The target is a DUF2087 domain-containing protein from Halococcus, or possibly one domain of it. The site of interest spans helices and neighbouring strands, with both charged and hydrophobic side chains.

Target sequence: MPVSGQDWEEDGMKRNSIVGKISRFLENDHPKAHSISDIMVEFKEKNSDFPDREYIAVRVELLLNSGDIEARYLEDEDRFYYRSAED

The binder is a 121-residue nanobody, numbered sequentially along its chain, with binding loops CDR1, CDR2 and CDR3.

Starting sequence: QVQLQESGGGLVQPGGSLRLSCAASGRTFSTYLSSWFRQAPGKEREFVATAFWSGGITFYADSVQGRFTVSRDNAKNTVYLQMNSLKPEDTAVYYCAIGPLSSVTFREAYWGQGTQVTVSS

Computed backbone of the complex, before any changes:
């Protein structure tokens, strides 16, 4: 179905891009928090082209910069976990 | 391979300030976290602060929030920890650690040798 040019650009970037897929996954699974490895598993199950760890991590940092997600260091896990930000 | 060298530690009175530096060599920072940990005698190593590579995003342990500031100078491949309002309980060896953003634990990060901070009257 056709959509407006602006809707396509904004919505398409969020829904179809890897950044958008990560954001939507974290929103849908809120309030659960996920490590980079958890996000990689989600992507690997849904894509034949497996994004590597660094590729996923860069997109997570973009979402942190935009304020769409939040992060916390968990001492018992010795790593950061991420979830959708509450707004 | 990355080599890390901390500096800037020393003896300071309560309420004082210190700025720690961690100079990295071997390669530039990329999507790595730049973190500070500390370990007091007889205690487990604890997380202090982290700076993410792009965007300047930072995180702090509750015990140092509002007193410590982590930052970095990418041109110098150096990360800093500004420590203000120091307390005796901040006494520890401070370690710089650089590792990926991924789920890999900081056990697999590159670590410096540590710099002693002593807060004492």
């Amino acid at each position: 179905m056709p959509v407006s040019g602006q809707d396509w650009e904004e919505d398409g970037m969020k829904r179809n891009s890897i950044v958008g897929k990560i954001s939507r996954f974290l929103e849908n699974d809120h309030p659960k928090a996920h490590s980079i490895s958890d996000i990689m598993v989600e992507f690997k199950e849904k894509n034949s082209d497996f994004p590597d760890r660094e590729y996923i991590a860069v997109r997570v940092e973009l979402l942190l910069n935009s304020g769409d997600i939040e992060a916390r260091y968990l001492e018992d896990e010795d790593r950061f976990y991420y979830r959708s930000a509450e707004d | 391979q990355v080599q890390l060298q901390e500096s800037g530690g020393g003896l300071v009175q309560p309420g004082g300030s210190l700025r720690l530096s961690c100079a990295a060599s071997g390669r530039t920072f990329s999507t790595y976290l730049s973190s500070w940990f500390r370990q007091a005698p007889g205690k487990e190593r604890e997380f202090v602060a982290t700076a993410f590579w792009s965007g300047g995003i930072t995180f702090y342990a509750d015990s140092v929030q509002g007193r410590f500031t982590v930052s970095r100078d990418n041109a110098k491949n150096t990360v800093y920890l500004q420590m203000n309002s120091l307390k005796p309980e901040d006494t520890a060896v401070y370690y710089c650690a650089i590792g990926p953003l991924s789920s890999v634990t900081f056990r697999e990060a590159y670590w410096g040798q540590g710099t002693q901070v002593t807060v004492s009257s």

Nothing here has been tested at the bench: all structures and effects on binding are computed. Each mutant is made from, and compared with, the baseline, meaning the best design so far. Replacements are always in the binder. The starting design cannot be placed reliably on the target, so its contacts are unknown.

Does lysine in place of Gly55, in CDR2, leave the target bound more firmly than the baseline does?

Prediction: No, less firmly. The mutant also lacks a reliable pose, so contacts offer no explanation. Gly55 stays.

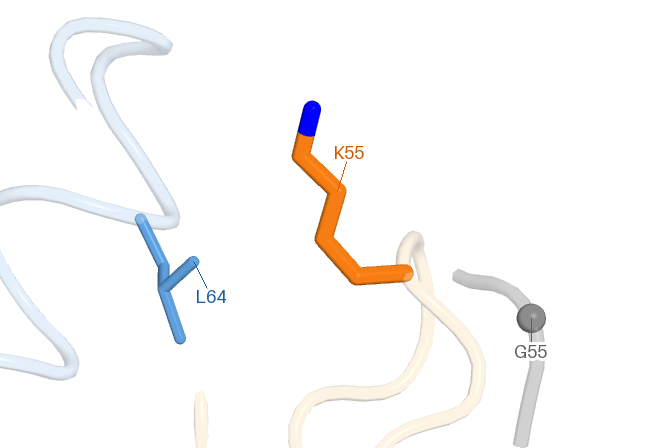
Lysine in place of Gly55 beside target Leu64, with the old side chain gray, the new one orange and target residues blue. Dashes in these pictures mark polar contacts in a single prediction; the text counts only contacts that most of the models share.

Is a mutant with serine in place of Gly55 and arginine in place of Ser103, in CDR3, worth pursuing for binding?

Prediction: No, it binds worse and is dropped. The pose remains uncertain, and neither replacement can be blamed individually.

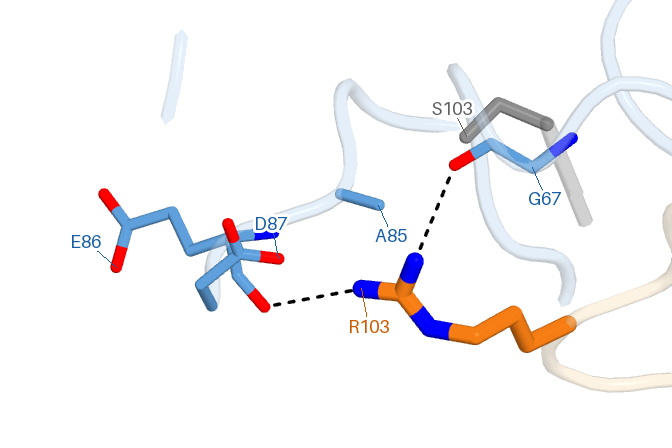
Arginine in place of Ser103, with target Gly67, Ala85, Glu86 and Asp87.

Does serine in place of Gly55, paired with tyrosine in place of CDR3's Ser102, weaken binding?

Prediction: No, binding looks about the same. There is still no dependable pose, and the baseline stands.

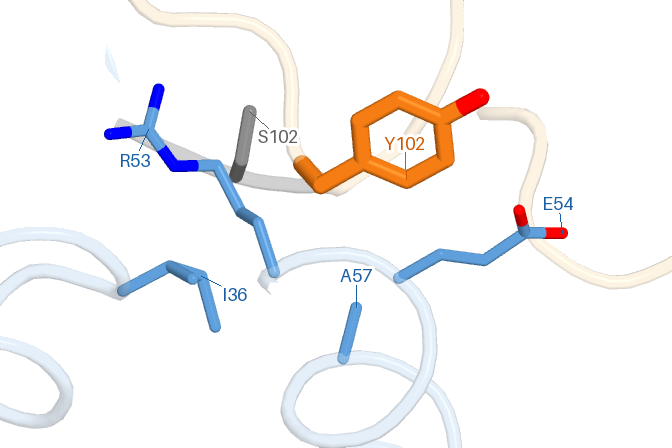
Tyrosine in place of Ser102, with target Ile36, Arg53, Glu54 and Ala57.

Which way does affinity shift with glutamate in place of Gly55 and asparagine in place of Ser103?

Prediction: Downward. Both are discarded, with no trustworthy pose to suggest why.

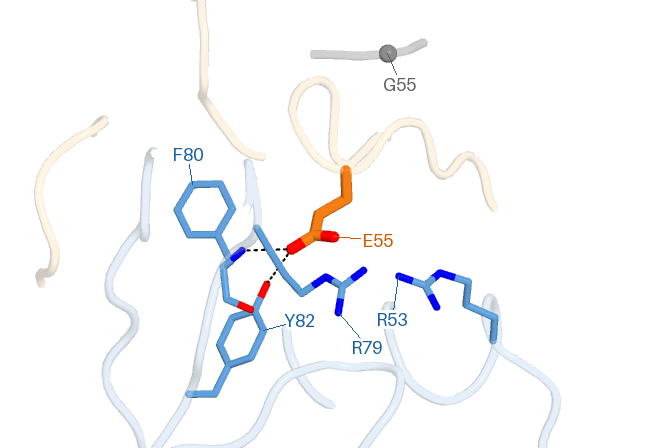
Glutamate in place of Gly55, with target Arg53, Arg79, Phe80 and Tyr82.

What is your verdict on valine in place of Ile57 (CDR2) with glutamate in place of Val104 (CDR3): help, hindrance or neither?

Prediction: A help. This mutant becomes the baseline, and it has a credible pose. Val57 rests against target Glu61, Leu64 and Asn65. Glu104 forms salt bridges with target Arg53 and Arg79, and hydrogen bonds with Ser35, Ser37 and the backbone of Ile36 and Ser37. An acid plausibly suits this positive, polar patch better than valine, though the replacements share the credit.

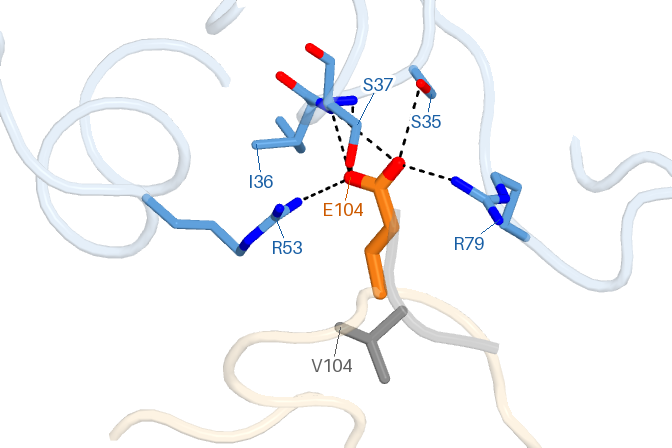
Glutamate in place of Val104, with target Ser35, Ile36, Ser37, Arg53 and Arg79.

In this pose Gly55 makes no lasting contact with the target. Does alanine in its place give a firmer hold?

Prediction: No, a weaker one, so glycine stays. Alanine gains no contact, while hydrogen bonds vanish between binder Thr31 and target Glu54, and between binder Ser54 and target Glu61. Glycine may permit a loop shape that alanine resists, although the earlier serine-tyrosine mutant shows no such cost.

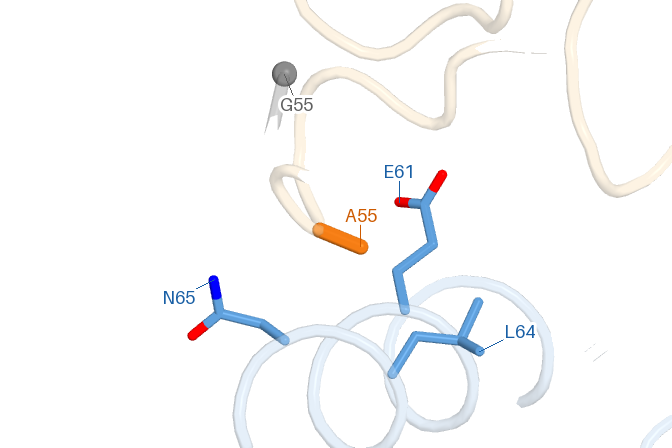
Alanine in place of Gly55, with target Glu61, Leu64 and Asn65.

Phe52, in CDR2, lies against target Glu61, Leu64 and Phe80. Is leucine in its place worth pursuing?

Prediction: No, it binds far worse and is dropped. The pose becomes unreliable. Leucine is hydrophobic too, so the size and flat face of the phenyl ring probably matter.

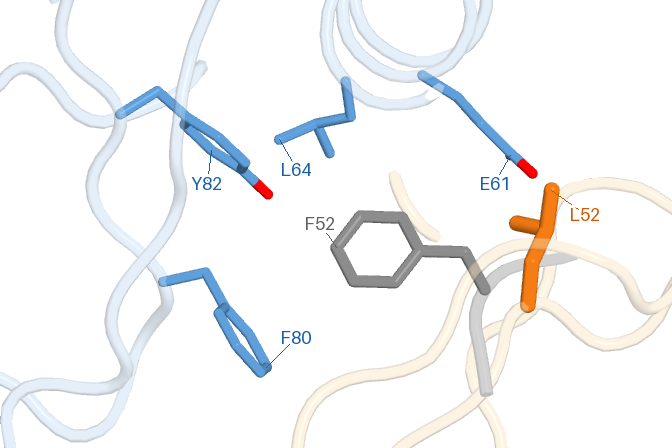
Leucine in place of Phe52, with target Glu61, Leu64, Phe80 and Tyr82.

Leu101, in CDR3, only grazes target Arg53 and Glu54. Does valine in its place weaken binding?

Prediction: No, it strengthens it, and Val101 joins the baseline. Valine packs against both residues. Binder Ser30 gains a hydrogen bond to target Glu54, and the backbones of Trp53 and Gly56 bond to target Glu61. Binder Val57 and Phe59 leave target Leu64, and Phe106 loses its backbone bond to target Asp78. The shorter side chain may let the loops settle more closely against the helix.

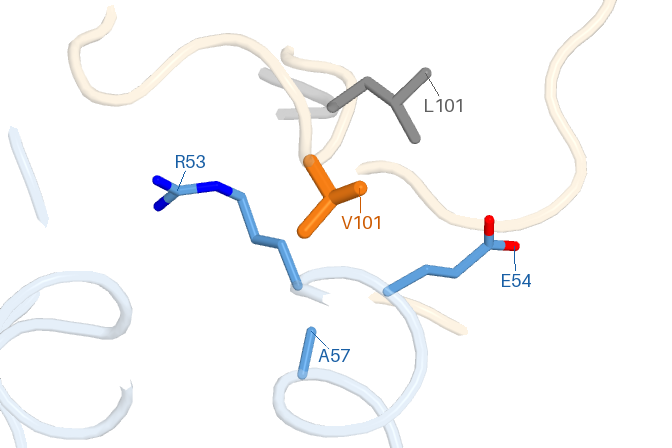
Valine in place of Leu101, with target Arg53, Glu54 and Ala57.

In CDR2, Ser54 hydrogen-bonds to target Glu61 through side chain and backbone, and Gly56 does so through its backbone. Which way does affinity move with arginine in place of Ser54 and alanine in place of Gly56?

Prediction: Upward, and both are kept. Their backbone bonds persist, while Arg54 packs against target Val58 and Ala56 against Glu61. Binder Gly55 gains a backbone bond to Glu61 as Trp53 loses one, and Val57 returns to target Leu64. Added packing and a positive charge near an acidic helix may both contribute.

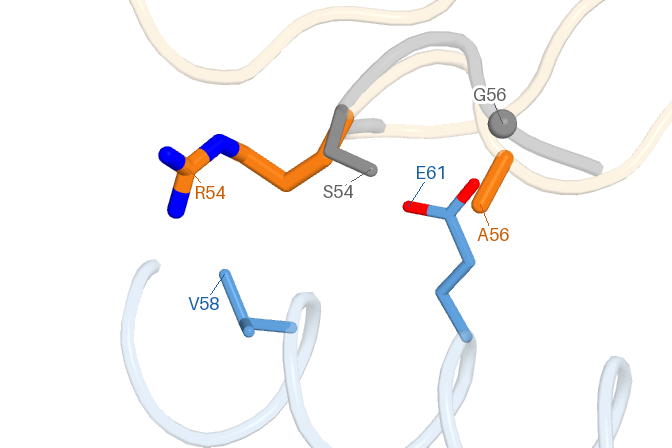
Arginine in place of Ser54 and alanine in place of Gly56, with target Val58 and Glu61.

In CDR1, Ser30 hydrogen-bonds to target Glu54 and Leu33 touches target Phe80. Do asparagine in place of Ser30 and proline in place of Leu33 help, hinder or neither?

Prediction: They hinder greatly and are discarded. Neither new residue keeps a steady contact. Binder Thr31 loses its bond to target Glu54, Phe52 leaves target Ala71, and Arg54 leaves target Val58, though Glu104 gains contacts with target Ser35 and Arg79. Proline may distort the loop, but its effect cannot be separated from asparagine's.

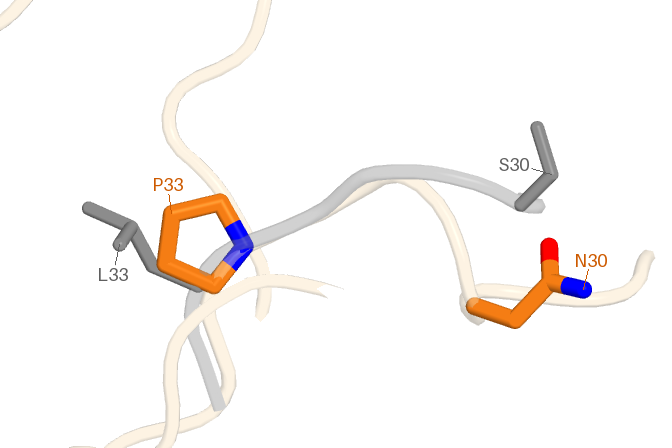
Asparagine in place of Ser30 and proline in place of Leu33, with no target residue near enough to draw.

Val57 touches target Glu61, Leu64 and Asn65, with a backbone bond to Glu61, and Val101 touches target Arg53 and Glu54. Is the target held more firmly with isoleucine in place of Val57 and leucine in place of Val101?

Prediction: No, far less firmly, so both valines stay. Ile57 keeps the packing but loses the backbone bond, and Leu101 trades target Arg53 for Ala57. Binder Ser30 loses its bond to target Glu54, and Phe52 leaves target Ala71. The extra bulk probably disturbs a close fit, consistent with valine's earlier gain at 101.

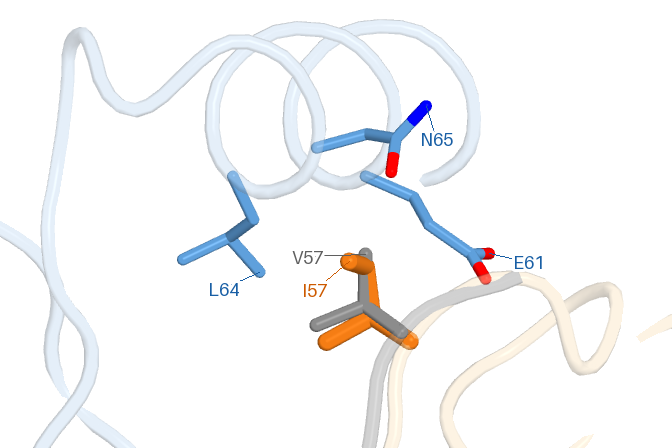
Isoleucine in place of Val57, with target Glu61, Leu64 and Asn65.

Thr31, in CDR1, packs against target Glu54 and hydrogen-bonds to it. Is a mutant with arginine in its place worth pursuing?

Prediction: No, it binds worse, and Thr31 stays. Arginine forms a salt bridge with Glu54, and binder Trp53 and Glu104 gain bonds to target Glu61 and Ser35, respectively. However, Ser30 loses its bond to target Glu54 and Phe52 leaves target Ala71. The long side chain may displace its neighbours despite the matching charge.

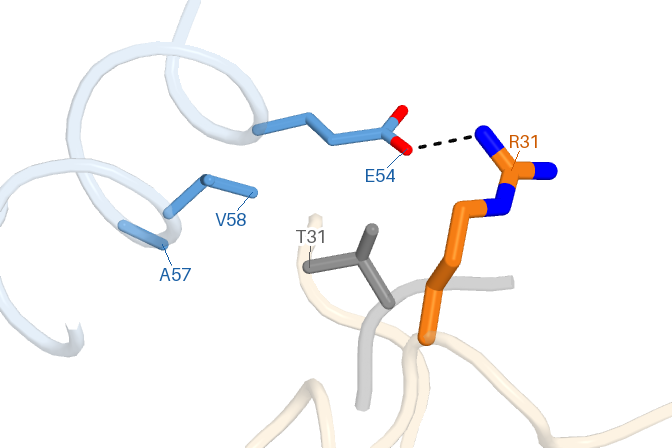
Arginine in place of Thr31, with target Glu54, Ala57 and Val58.

Gly99, in CDR3, has no persistent contact with the target. Does leucine in its place weaken binding?

Prediction: No, it strengthens it, and Leu99 enters the baseline. Leucine has no steady target contact either. Backbone bonds appear from binder Trp53 to target Glu61 and from Ser103 to target Arg53, while Trp53 stops packing against Glu61 and Arg107 loses a bond to the backbone of target Asp76. The benefit seems indirect, perhaps from steadying CDR3.

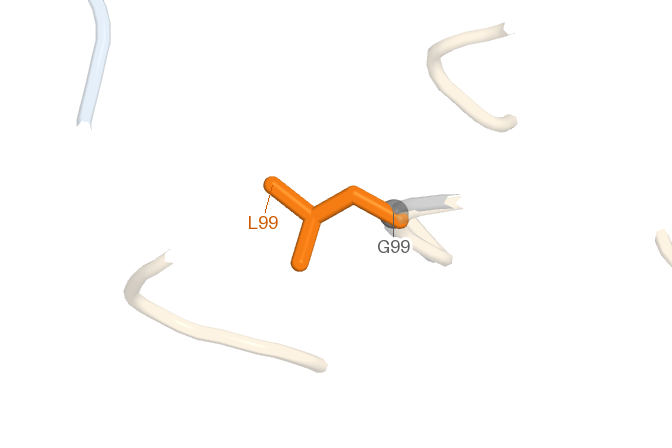
Leucine in place of Gly99, with no target residue near enough to draw.

Val101 packs against target Arg53 and Glu54, with a backbone bond to Arg53. Glu104 makes salt bridges with target Arg53 and Arg79 and a hydrogen bond with Ser37. Which way does affinity shift with glutamine in place of Val101 and asparagine in place of Glu104?

Prediction: Downward, and neither is kept. Gln101 retains valine's contacts and adds a bond to the backbone of target Glu54. Asn104 hydrogen-bonds to target Ser37 and Arg53 but cannot form salt bridges. The lost charge is a likely cause, though glutamine's size may also count.

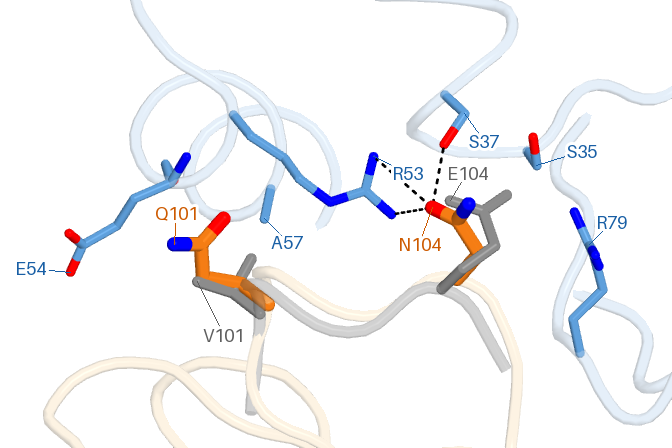
Glutamine in place of Val101 and asparagine in place of Glu104, with target Ser37, Arg53, Glu54 and Arg79.

Thr31 still touches and hydrogen-bonds to target Glu54. Is asparagine in its place a help, a hindrance or neither?

Prediction: Neither, really, so the baseline stands. Asparagine keeps both interactions. Binder Trp53 gains packing against target Val60 and Tyr82, and Glu104 bonds to target Ser35, but Phe52 leaves target Ala71 and contacts from Val101 and Ser103 to target Arg53 lapse. These shifts may cancel out.

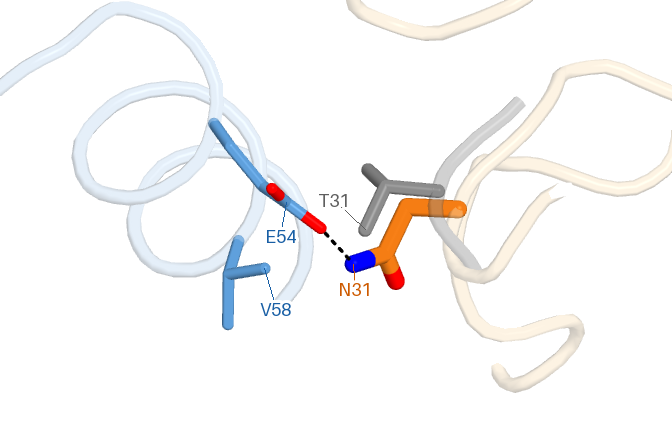
Asparagine in place of Thr31, with target Glu54 and Val58.

With Val101 against target Arg53 and Glu54, and Glu104 engaging target Ser37, Arg53 and Arg79, would leucine in place of Val101 and serine in place of Glu104 tighten binding?

Prediction: No, they loosen it and are dropped. Leu101 keeps valine's contacts, but Ser104 merely brushes glutamate's partners, and binder Ser30 loses its bond to target Glu54. Missing salt bridges are again a plausible cause, but leucine is also unfavorable at 101 when compared alone with valine.

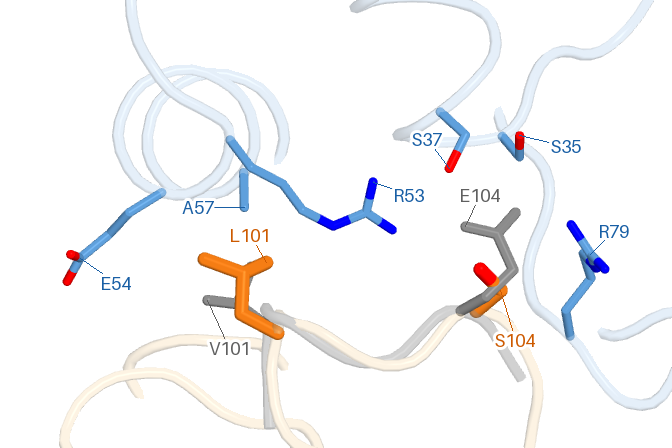
Leucine in place of Val101 and serine in place of Glu104, with target Ser37, Arg53, Glu54 and Arg79.

Is alanine in place of Thr31, the residue hydrogen-bonded to target Glu54, worth pursuing?

Prediction: Not for binding, which is about unchanged, so threonine stays. Alanine still packs against Glu54 but cannot make the hydrogen bond. That bond appears dispensable, and with asparagine tolerated and arginine penalized, modest size seems to matter more.

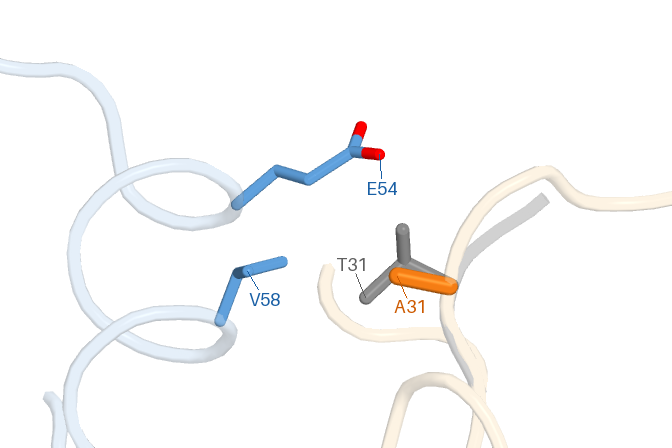
Alanine in place of Thr31, with target Glu54 and Val58.

Phe52 now contacts target Glu61, Leu64, Ala71, Phe80 and Tyr82, while Thr105, in CDR3, lies against target Asp78 and Arg79. Do histidine in place of Phe52 and glycine in place of Thr105 weaken binding?

Prediction: Yes, greatly, and both are discarded. No reliable pose remains. A smaller, polar ring probably suits this largely hydrophobic patch poorly, echoing the loss with leucine, but glycine may also remove packing and loosen CDR3.

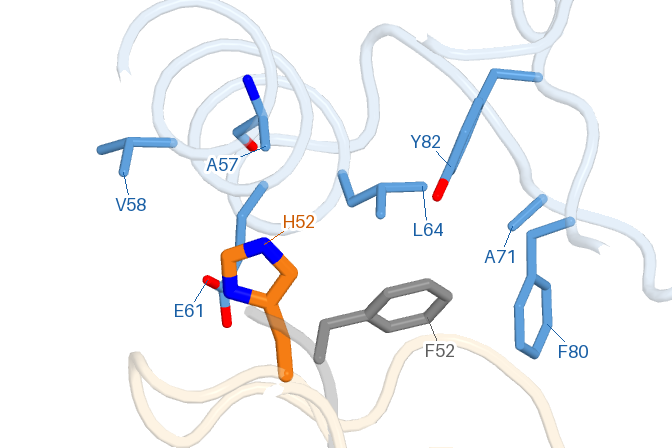
Histidine in place of Phe52, with target Glu61, Leu64, Ala71, Phe80 and Tyr82.

The best design overall carries Arg54, Ala56, Val57, Leu99, Val101 and Glu104. It is predicted to bind far better than the starting design, with a confidently modelled interface.

Final sequence: QVQLQESGGGLVQPGGSLRLSCAASGRTFSTYLSSWFRQAPGKEREFVATAFWRGAVTFYADSVQGRFTVSRDNAKNTVYLQMNSLKPEDTAVYYCAILPVSSETFREAYWGQGTQVTVSS

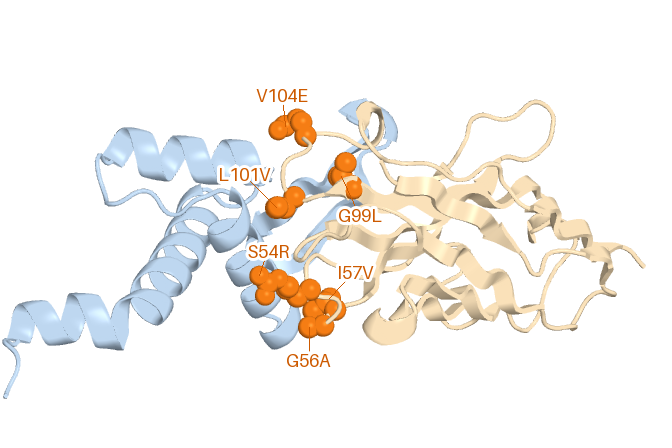
The whole complex, with the target pale blue, the binder pale orange and side chains that differ from the start as orange spheres.

For this target, the predictions favor phenylalanine at binder position 52, against the patch around target Leu64, Ala71, Phe80 and Tyr82. Binder Leu33, Phe47, Phe59 and Phe106 also pack against target Phe80, and Phe37, Phe47 and Phe106 against Tyr73, though none is tested alone.

They favor matched charges, with binder Glu104 between target Arg53 and Arg79, Arg54 beside target Glu54, and Arg107 beside target Asp78. Target Glu61 is held by the backbone of binder residues 53 to 57, where Gly55, Ala56 and Val57 are compact. Valine suits position 101, a modest side chain suits 31, and leucine at 99 seems to help indirectly.

The predictions argue against replacing Phe52, adding alanine at 55, or putting arginine at 31 or leucine at 101. On the evidence of paired replacements only, they also discourage isoleucine at 57, proline at 33 and removing the charge at 104.